Designing an antibody Fv against a YCII-related domain

A tyrosine on a beta strand marks the site studied here, with an aspartate two places along and nonpolar and basic side chains on nearby helices. The target is a YCII-related domain-containing protein from Actinomycetes, possibly just one domain of it. All structures and binding effects here are computed, and only experiments could confirm them.

Target sequence: MTAPSLPHNDTVFVLTVTYNAPLKRVDELLQAHRDWLDSHFSSGLFLASGPRVPRTGGVILARAADRADVEALILTDPFVLGGVAYYDIVQFHPTRGPFAEPLVTGATVEQA

Starting Fv: VH: QVQLVQSGAEVKKPGASVKVSCKASGYTSEAYRMTWVRQAPGQGLEWMGWILDVNGKTNYAQRLQGRVTMTTDTSTSTAYMELRSLRSDDTAVYYCAREKIPLTPSDLPLLPPWGQGTLVTVSS VL: DIQMTQSPSSLSASVGDRVTITCRASQSIEKFLNWYQQKPGKAPKLLISAASTLLSGVPSRFSGSGSGTDFTLTISSLQPDDFATYYCQQTDDDPPTFGQGTKLEIK

A model of the two together, with the target as the first chain:
Amino acid sequence: MTAPSLPHNDTVFVLTVTYNAPLKRVDELLQAHRDWLDSHFSSGLFLASGPRVPRTGGVILARAADRADVEALILTDPFVLGGVAYYDIVQFHPTRGPFAEPLVTGATVEQA
Amino acid sequence: QVQLVQSGAEVKKPGASVKVSCKASGYTSEAYRMTWVRQAPGQGLEWMGWILDVNGKTNYAQRLQGRVTMTTDTSTSTAYMELRSLRSDDTAVYYCAREKIPLTPSDLPLLPPWGQGTLVTVSS
Amino acid sequence: DIQMTQSPSSLSASVGDRVTITCRASQSIEKFLNWYQQKPGKAPKLLISAASTLLSGVPSRFSGSGSGTDFTLTISSLQPDDFATYYCQQTDDDPPTFGQGTKLEIK
């Protein structure tokens, strides 16, 4: 199965991961989750991710055609399949700041 | 809105197998986890395990490992639980419960539907 | 396996009473505890998850509290529809074991 192609669009998704299980169960799936993240970084679907502070979950920034594509992607996350986390999805238009254009185009921010 | 209908009661002899079905109606396109729980007459509830419909992964109670098989058939929206090498202490009502895999649980959790139960009686 | 002990095993109460049912785990389960209601001949119904989260459609007279090893289900003003058997279930560790149940009967 191939990942969907990234369309050109001006929106980004903020994916907030919240743990719904003991951290020991989360930790058992953590490497699989990271491998899943890495595959989507490689395809360009995921732009950045990191753990929340305090450790209650994580955040992923993603580019996708629409919410349905993001929902399909989330269903393959080992955390979701393992029953240890759920997502909240916010879509926004990055219109201000030095990272607004790179977020929607995938271009590396160059030193001015 | 999803309703679960289980197969009818069964009477079995020790050593036989039983396969209980749990058919979903209504909205069936969502990914789900089907959990099986049993209840011996006059007794409490015992978790048996679950199966994920998306990839067929299972998680069985260790006490049942090797005797239980859970499967799904997405084309018919039906989950199955098979218990082999039946013993008299397997006499119970067997329930299925369907948990939608949450994508955006910012609202209050929804009540997961349960099947009506299937009585399996194991007697010599 | 984590043992879940409910208290009392049965009780009688009248409509309008405040009822409390307790559940104790054999080791800390943090907040990972569910409460179920079961009426005779019916499947169990989930009322509360994560010790205190009330599921949608469950009347607000039901509440849950506790963490660690000691948990309480409270019905603030008992209604006729509440006469049932109540079970706690821990979801901290596999297998997710149930308490033995508390039968709530009309007085």
């Amino acid at each position: 199965m191939t990942a969907p192609s990234l369309p050109h669009n001006d929106t980004v998704f903020v994916l907030t991961v919240t743990y719904n299980a003991p951290l020991k169960r989360v930790d058992e799936l953590l490497q699989a989750h990271r491998d899943w993240l890495d595959s989507h970084f490689s395809s360009g679907l995921f732009l950045a991710s990191g753990p929340r502070v305090p450790r209650t979950g994580g955040v992923i920034l993603a580019r996708a055609a629409d919410r349905a594509d993001v929902e399909a992607l989330i269903l393959t996350d080992p955390f979701v399949l393992g029953g240890v986390a759920y997502y909240d999805i916010v879509q926004f238009h990055p219109t201000r700041g030095p990272f607004a254009e790179p977020l929607v185009t995938g271009a590396t921010v160059e030193q001015a | 809105q999803v309703q679960l209908v289980q197969s009818g009661a069964e009477v079995k002899k020790p050593g036989a197998s039983v396969k209980v079905s749990c058919k979903a109606s209504g909205y069936t396109s969502e990914a789900y986890r089907m959990t099986w729980v049993r209840q011996a007459p006059g007794q409490g509830l015992e978790w048996m395990g679950w199966i994920l419909d998306v990839n067929g992964k299972t998680n069985y109670a260790q006490r049942l490992q090797g005797r239980v098989t859970m499967t799904t058939d997405t084309s018919t929206s039906t989950a199955y639980m098979e218990l082999r090498s039946l013993r008299s202490d397997d006499t119970a009502v067997y329930y299925c419960a369907r948990e939608k895999i949450p994508l955006t649980p910012s609202d209050l959790p929804l009540l997961p539907p349960w099947g009506q139960g299937t009585l399996v009686t194991v007697s010599s | 396996d984590i043992q879940m002990t409910q208290s009392p095993s049965s009780l009688s109460a009248s409509v309008g009473d405040r009822v409390t049912i307790t559940c104790r785990a054999s080791q800390s389960i943090e907040k990972f505890l569910n409460w179920y209601q079961q009426k005779p001949g019916k499947a169990p119904k989930l009322l509360i998850s994560a010790a205190s989260t009330l599921l949608s459609g469950v009347p607000s007279r039901f509440s849950g509290s506790g963490s660690g090893t000691d948990f309480t289900l409270t019905i603030s003003s008992l209604q006729p529809d509440d006469f049932a058997t109540y079970y706690c279930q821990q979801t901290d560790d596999d297998p997710p074991t149930f308490g033995q149940g508390t039968k709530l009967e009309i007085k």

Numbering is sequential along each chain. Binder residues are marked VH or VL, and all others belong to the target. In the starting model, CDR-H3 lies along the target's Tyr86 strand and reaches helical Leu75, CDR-H2 meets Leu81, and VL covers the stretch from Ala21 to Arg25. Each variant is built on the running best and compared with it.

Problem: How does the starting design respond to VH L52I and N55R in CDR-H2, with VH L103V in CDR-H3?

Solution: The variant ranks worse and is dropped. Originally, VH Leu52 rests on Leu81, VH Asn55 grazes it, and VH Leu103 contacts Glu71 and Leu75 while hydrogen-bonding backbone to backbone with Tyr87. The variant's placement is too uncertain to read new contacts or blame one replacement.

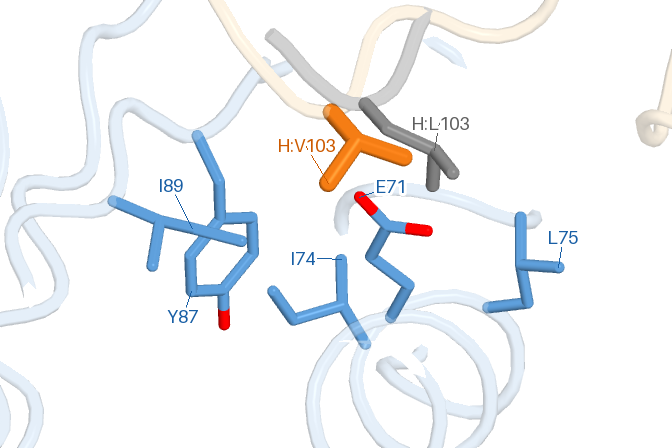
VH L103V near target Glu71, Ile74, Leu75, Tyr87 and Ile89, with the old side chain gray, the new one orange and the target's residues blue. Dashes in these pictures mark polar contacts in a single prediction; only those that persist from model to model count as bonds in the text.

Problem: What does VH P102I do in CDR-H3?

Solution: Computed binding goes up sharply, making this the running best. The proline lies against Tyr86, whereas the isoleucine only brushes Val80, Ala85 and Tyr86 in this model. These light contacts do not explain so large a gain. Removing the proline ring may let the loop settle better.

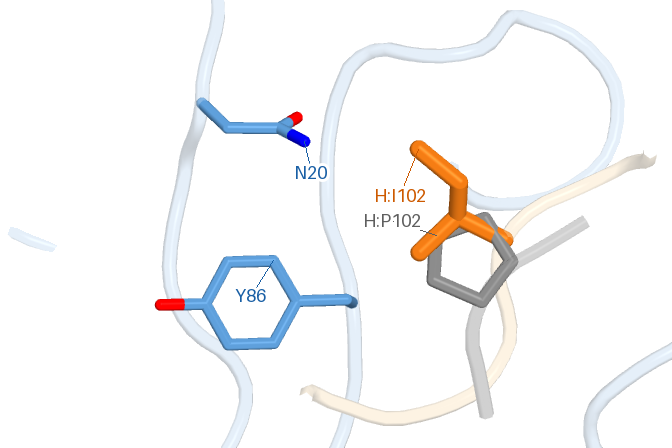
VH P102I beside target Asn20 and Tyr86.

Problem: What follows from VH P105I in CDR-H3, with VL D92E and D93Y in CDR-L3?

Solution: This variant is inferior by the score and is set aside. VH Ile105 keeps the proline's contact with Tyr86 but not with Asp88. VL Glu92 still touches Pro22 and hydrogen-bonds to Arg25 through its backbone, but lacks the aspartate's salt bridge to Lys24. VL Tyr93 stays against Lys24 and adds a backbone bond to Arg25. Either loss might contribute.

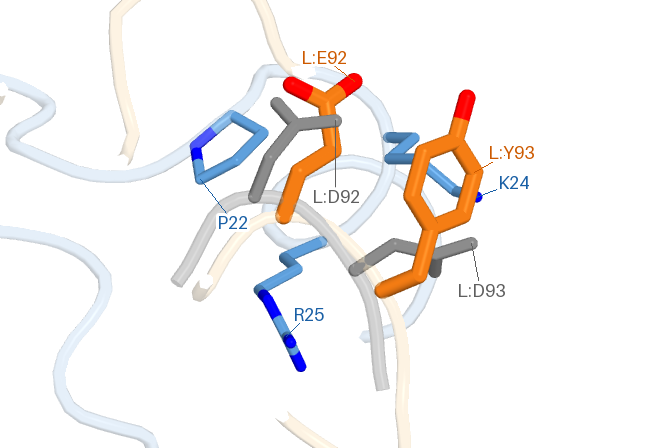
VL D92E and D93Y with target Pro22, Lys24 and Arg25.

Problem: How does VH L103V fare alone?

Solution: The rank is essentially unchanged, so leucine stays. The shorter valine gives up Leu75 but retains Ile74 and the backbone bond to Tyr87. That bond needs no particular side chain, which may be why trimming is tolerated.

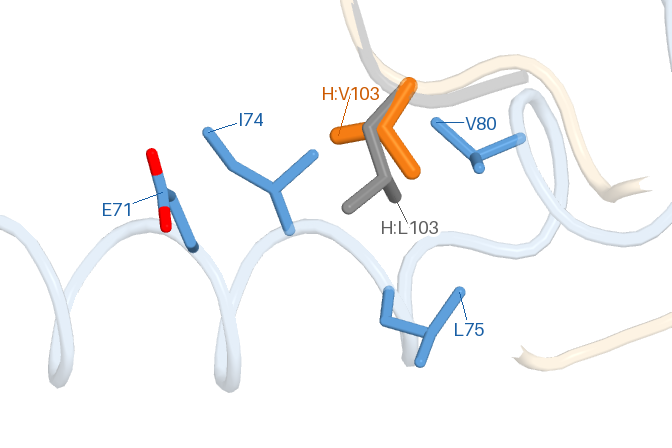
VH L103V among target Glu71, Ile74, Leu75 and Val80.

Problem: What if VH L103V is combined with VH L52Q and P105R?

Solution: The variant is predicted to bind better, and all three replacements carry forward. Where proline merely touches Tyr86 and Asp88, VH Arg105 adds a hydrogen bond to Tyr86, a salt bridge to Asp88 and a backbone bond to Tyr87. VH Gln52 meets Leu81 more lightly than leucine, and VH Val103 behaves as before. Arginine's reach and charge make it a plausible source of the gain, but its effect is not isolated.

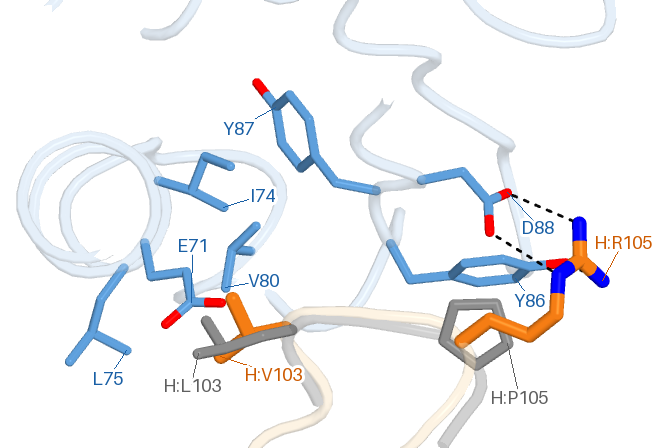
VH L103V and P105R with target Glu71, Ile74, Leu75, Val80 and Tyr86 to Asp88.

Problem: What comes of VH Q52M and R105A together with VL F32L in CDR-L1?

Solution: Computed binding holds about level, and the running best stays. VH Ala105 loses the arginine's bonds and only skims Asp88, while VL Leu32 leaves the phenylalanine's place on Ala21 and Pro22. However, the Fv shifts. VH Met52 and VH Trp50 reach Gly83, the methionine also meets Val80, and VH Arg33 moves its hydrogen bond from the Leu81 backbone to that of Gly83. The new arrangement may offset the losses.

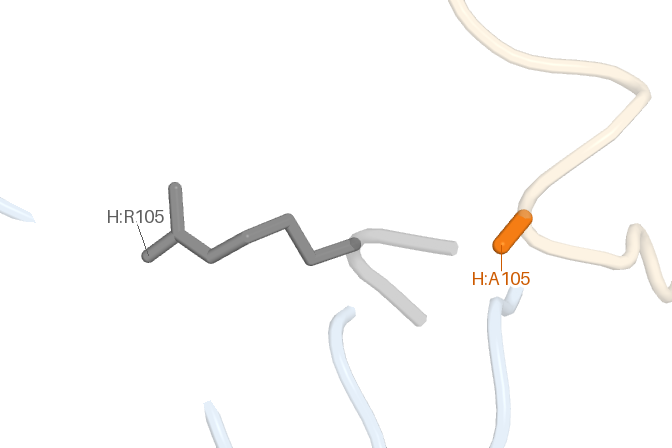
VH R105A, with the old binder laid onto the new pose and no target residue near enough to draw.

Problem: What is the effect of VH D53N in CDR-H2, VH S106E in CDR-H3 and VL D92Y?

Solution: The score is much the same, and none is kept. VH position 53 stays off the target, and VH Glu106 just reaches Arg67, which the serine does not. VL Tyr92 lies against Pro22 and Lys24 but loses the aspartate's salt bridge and its backbone bond to Arg25. VL Asp93 takes over the pairing with Lys24, perhaps compensating.

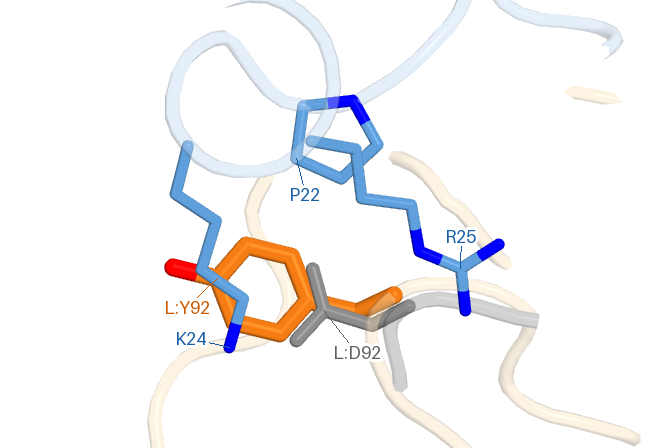
VL D92Y beside target Pro22, Lys24 and Arg25.

Problem: How do VH A31V in CDR-H1 and VH I102T, V103I and R105P perform together?

Solution: The variant ranks far worse and is discarded. VH Thr102 loses the isoleucine's contact with Tyr86, which is firm in the running best. VH Pro105 touches Tyr86 without any of the arginine's bonds, and VH Arg33 releases the Leu81 backbone. VH Val31 keeps Leu75, and VH Ile103 adds Glu71 and Leu75. A weaker hold on the strand is a likely cause.

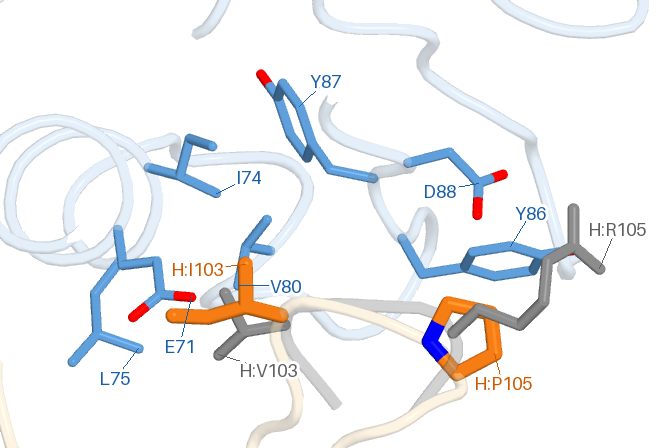
VH V103I and R105P with target Glu71, Ile74, Leu75, Val80 and Tyr86 to Asp88.

Problem: What about VH A31V with VL L33V in CDR-L1, VL L55M in CDR-L2 and VL D92Y?

Solution: This combination is superior by the score and becomes the running best. VH Val31 lightly touches Leu75 and Leu81, where alanine rests on Leu75 alone. VL Tyr92 again trades polar bonds for packing against Pro22 and Lys24. VL positions 33 and 55 have no consistent target contact before or after.

Elsewhere, VH Gln52 gains a hydrogen bond to the Leu81 backbone, VH Val103 reaches Leu75 and VL Phe32 reaches Asn20, while VH Arg105 loses its backbone bond to Tyr87. This suggests a small resettling of the interface, attributable to no single replacement.

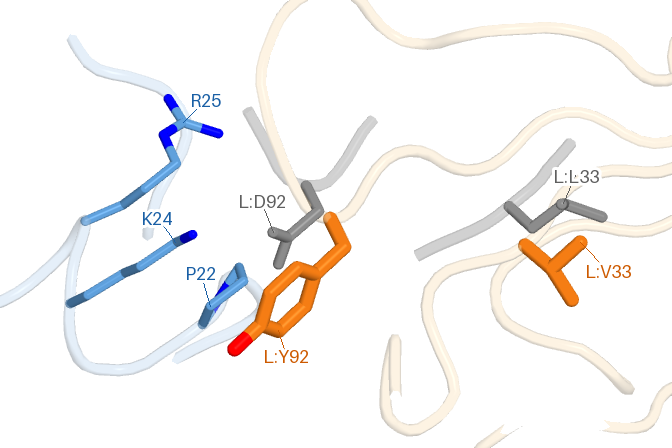
VL D92Y and L33V with target Pro22, Lys24 and Arg25.

Problem: What happens when VH Q52L restores the original leucine?

Solution: Computed binding goes down, so glutamine stays. Its amide hydrogen-bonds to the Leu81 backbone, whereas leucine cannot and only grazes that residue. In this pose, a polar partner for the backbone seems more useful than another nonpolar side chain.

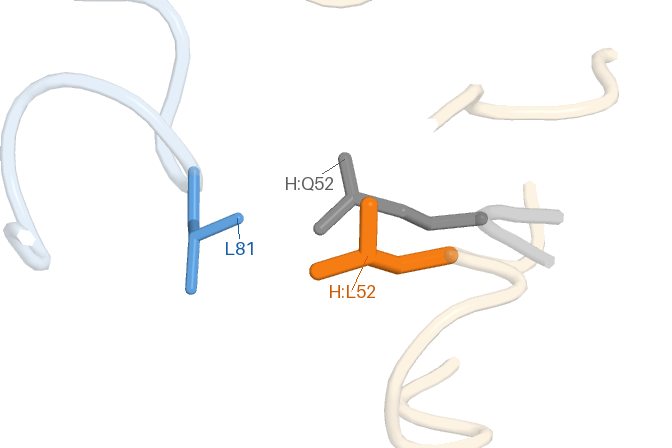
VH Q52L next to target Leu81.

Problem: And if VH Q52L comes with VH V103Y and R105N?

Solution: The variant is predicted to bind much worse and is dropped. VH Leu52 again lacks the bond to Leu81. VH Tyr103 leaves Ile74 and Leu75 for Tyr86 and Asp88, and VH Asn105 exchanges the arginine's interactions for a backbone bond to Ile89. The pose shifts, taking VH Ile102 and VH Leu108 off Tyr86. Possibly the bulky ring does not fit the valine's place and displaces the loop.

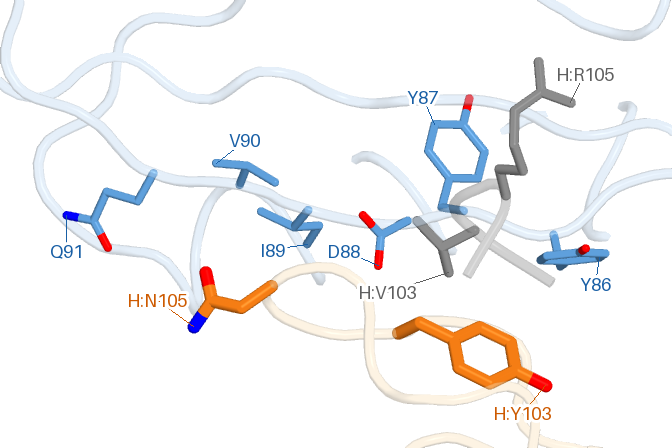
VH V103Y and R105N along target Tyr86 to Gln91, with the old binder laid onto the new pose.

Problem: What does VL F32D do by itself?

Solution: Computed binding falls steeply, and phenylalanine is retained. Its ring covers Asn20, Ala21 and Pro22, while aspartate only brushes Pro22. A few added VH contacts do not make up the difference. A small charged group probably suits this uncharged loop poorly.

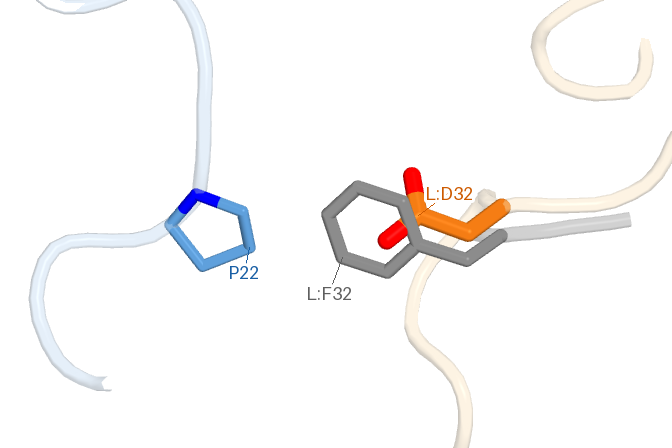
VL F32D near target Pro22, with the old binder laid onto the new pose.

Problem: How do VH R33N in CDR-H1 and VH Q52Y, I101L and R105K act together?

Solution: They make the variant far inferior by the score, and none carries forward. VH Arg33 bonds to the backbones of Leu81 and Gly82, and VH Gln52 to that of Leu81, but their replacements only skim Gly82. VH Leu101 preserves the contact with Val80. VH Lys105 touches Tyr86 yet, despite its charge, forms neither the hydrogen bond nor the Asp88 salt bridge. These polar losses may add up.

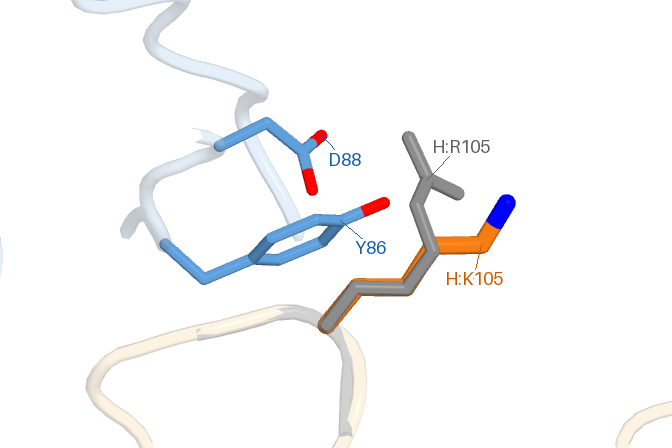
VH R105K beside target Tyr86 and Asp88.

Problem: What is the result of VH I102W?

Solution: It ranks much worse, so isoleucine remains. Tryptophan contacts Asn20 instead of Tyr86, suggesting that its large ring cannot occupy the isoleucine's space.

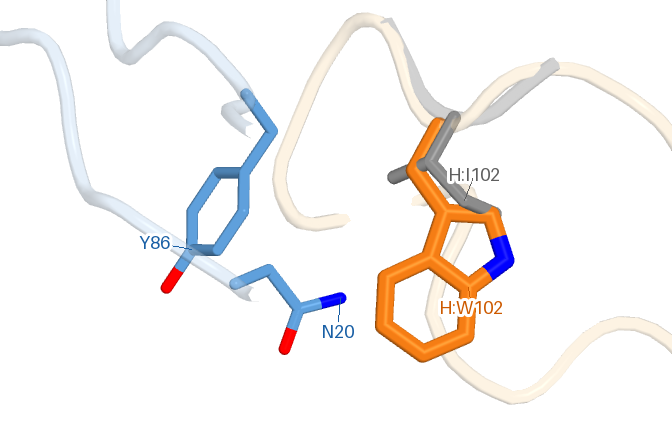
VH I102W with target Asn20 and Tyr86.

Problem: How does the design take VH R33G, VH T104W in CDR-H3 and VL E30D in CDR-L1?

Solution: Computed binding drops a long way, and the running best stands. VH Trp104 spreads over Glu71, Ile74, Tyr87 and Ile89, where threonine only grazes the strand. But VH Gly33 has no side chain to bond with Leu81 and Gly82, and VL Asp30 loses a faint touch on Pro22. VH Ile101 also leaves Val80, and VH Val103 leaves Ile74. The missing arginine and crowding by tryptophan are both possible causes.

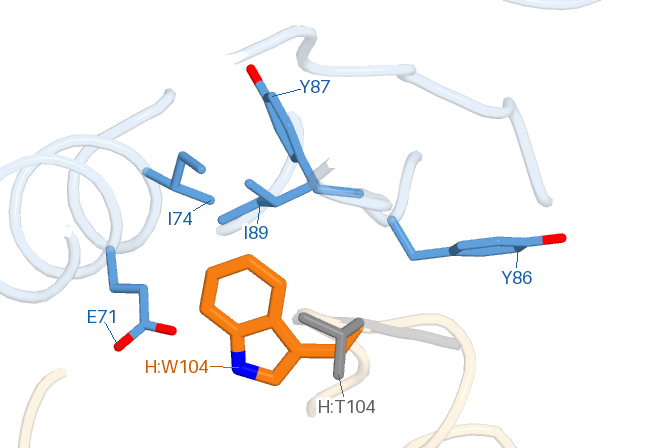
VH T104W among target Glu71, Ile74, Tyr86, Tyr87 and Ile89.

Problem: What does the reversion VH V31A do?

Solution: The variant is predicted to bind worse, so valine stays. Alanine keeps a light touch on Leu75 but not Leu81, and the contacts of VH Val103 with Leu75 and VL Phe32 with Asn20 disappear. Valine therefore helps in this background, perhaps by steadying the fit of other loops.

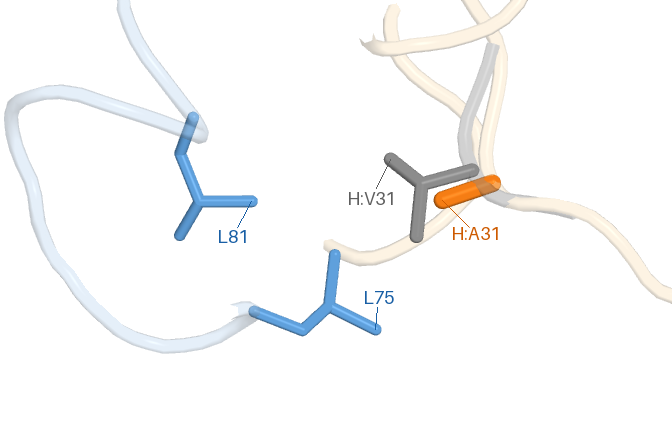
VH V31A near target Leu75 and Leu81.

The overall best carries VH A31V, L52Q, P102I, L103V and P105R, with VL L33V, L55M and D92Y. It ranks far better than the start, and its interface is predicted with confidence.

Final Fv: VH: QVQLVQSGAEVKKPGASVKVSCKASGYTSEVYRMTWVRQAPGQGLEWMGWIQDVNGKTNYAQRLQGRVTMTTDTSTSTAYMELRSLRSDDTAVYYCAREKIIVTRSDLPLLPPWGQGTLVTVSS VL: DIQMTQSPSSLSASVGDRVTITCRASQSIEKFVNWYQQKPGKAPKLLISAASTLMSGVPSRFSGSGSGTDFTLTISSLQPDDFATYYCQQTYDDPPTFGQGTKLEIK

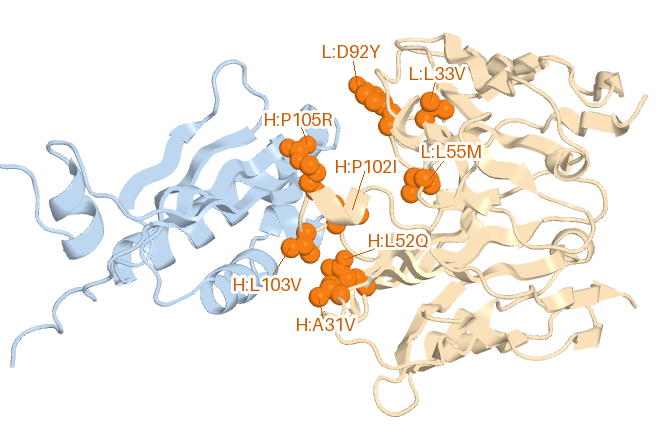
The whole final complex, target pale blue and binder pale orange, with side chains that differ from the start as orange spheres.

The predictions favor a CDR-H3 that surrounds Tyr86 with VH Ile102, Arg105 and Leu108. Isoleucine at VH 102 has the strongest single-replacement support. Arginine at VH 105 also pairs with Asp88, although a shifted pose manages without it. Aliphatic side chains at VH 31, 101 and 103 suit the helical patch of Ile74, Leu75, Val80 and Leu81, with VH 103 also bonding to the Tyr87 backbone.

The backbone of Leu81 and Gly82 is best served in these models by hydrogen-bond donors, VH Arg33 and Gln52. The Asn20 to Pro22 loop favors nonpolar cover from VL Phe32, while VL Tyr92 lies against Pro22 and Lys24 and VL Asp93 pairs with the lysine.

The predictions argue against proline or tryptophan at VH 102, aspartate at VL 32, leucine at VH 52 and alanine at VH 31. Removing VH Arg33 or placing large rings at VH 103 or 104 also looks unfavorable, though that evidence comes only from combined replacements.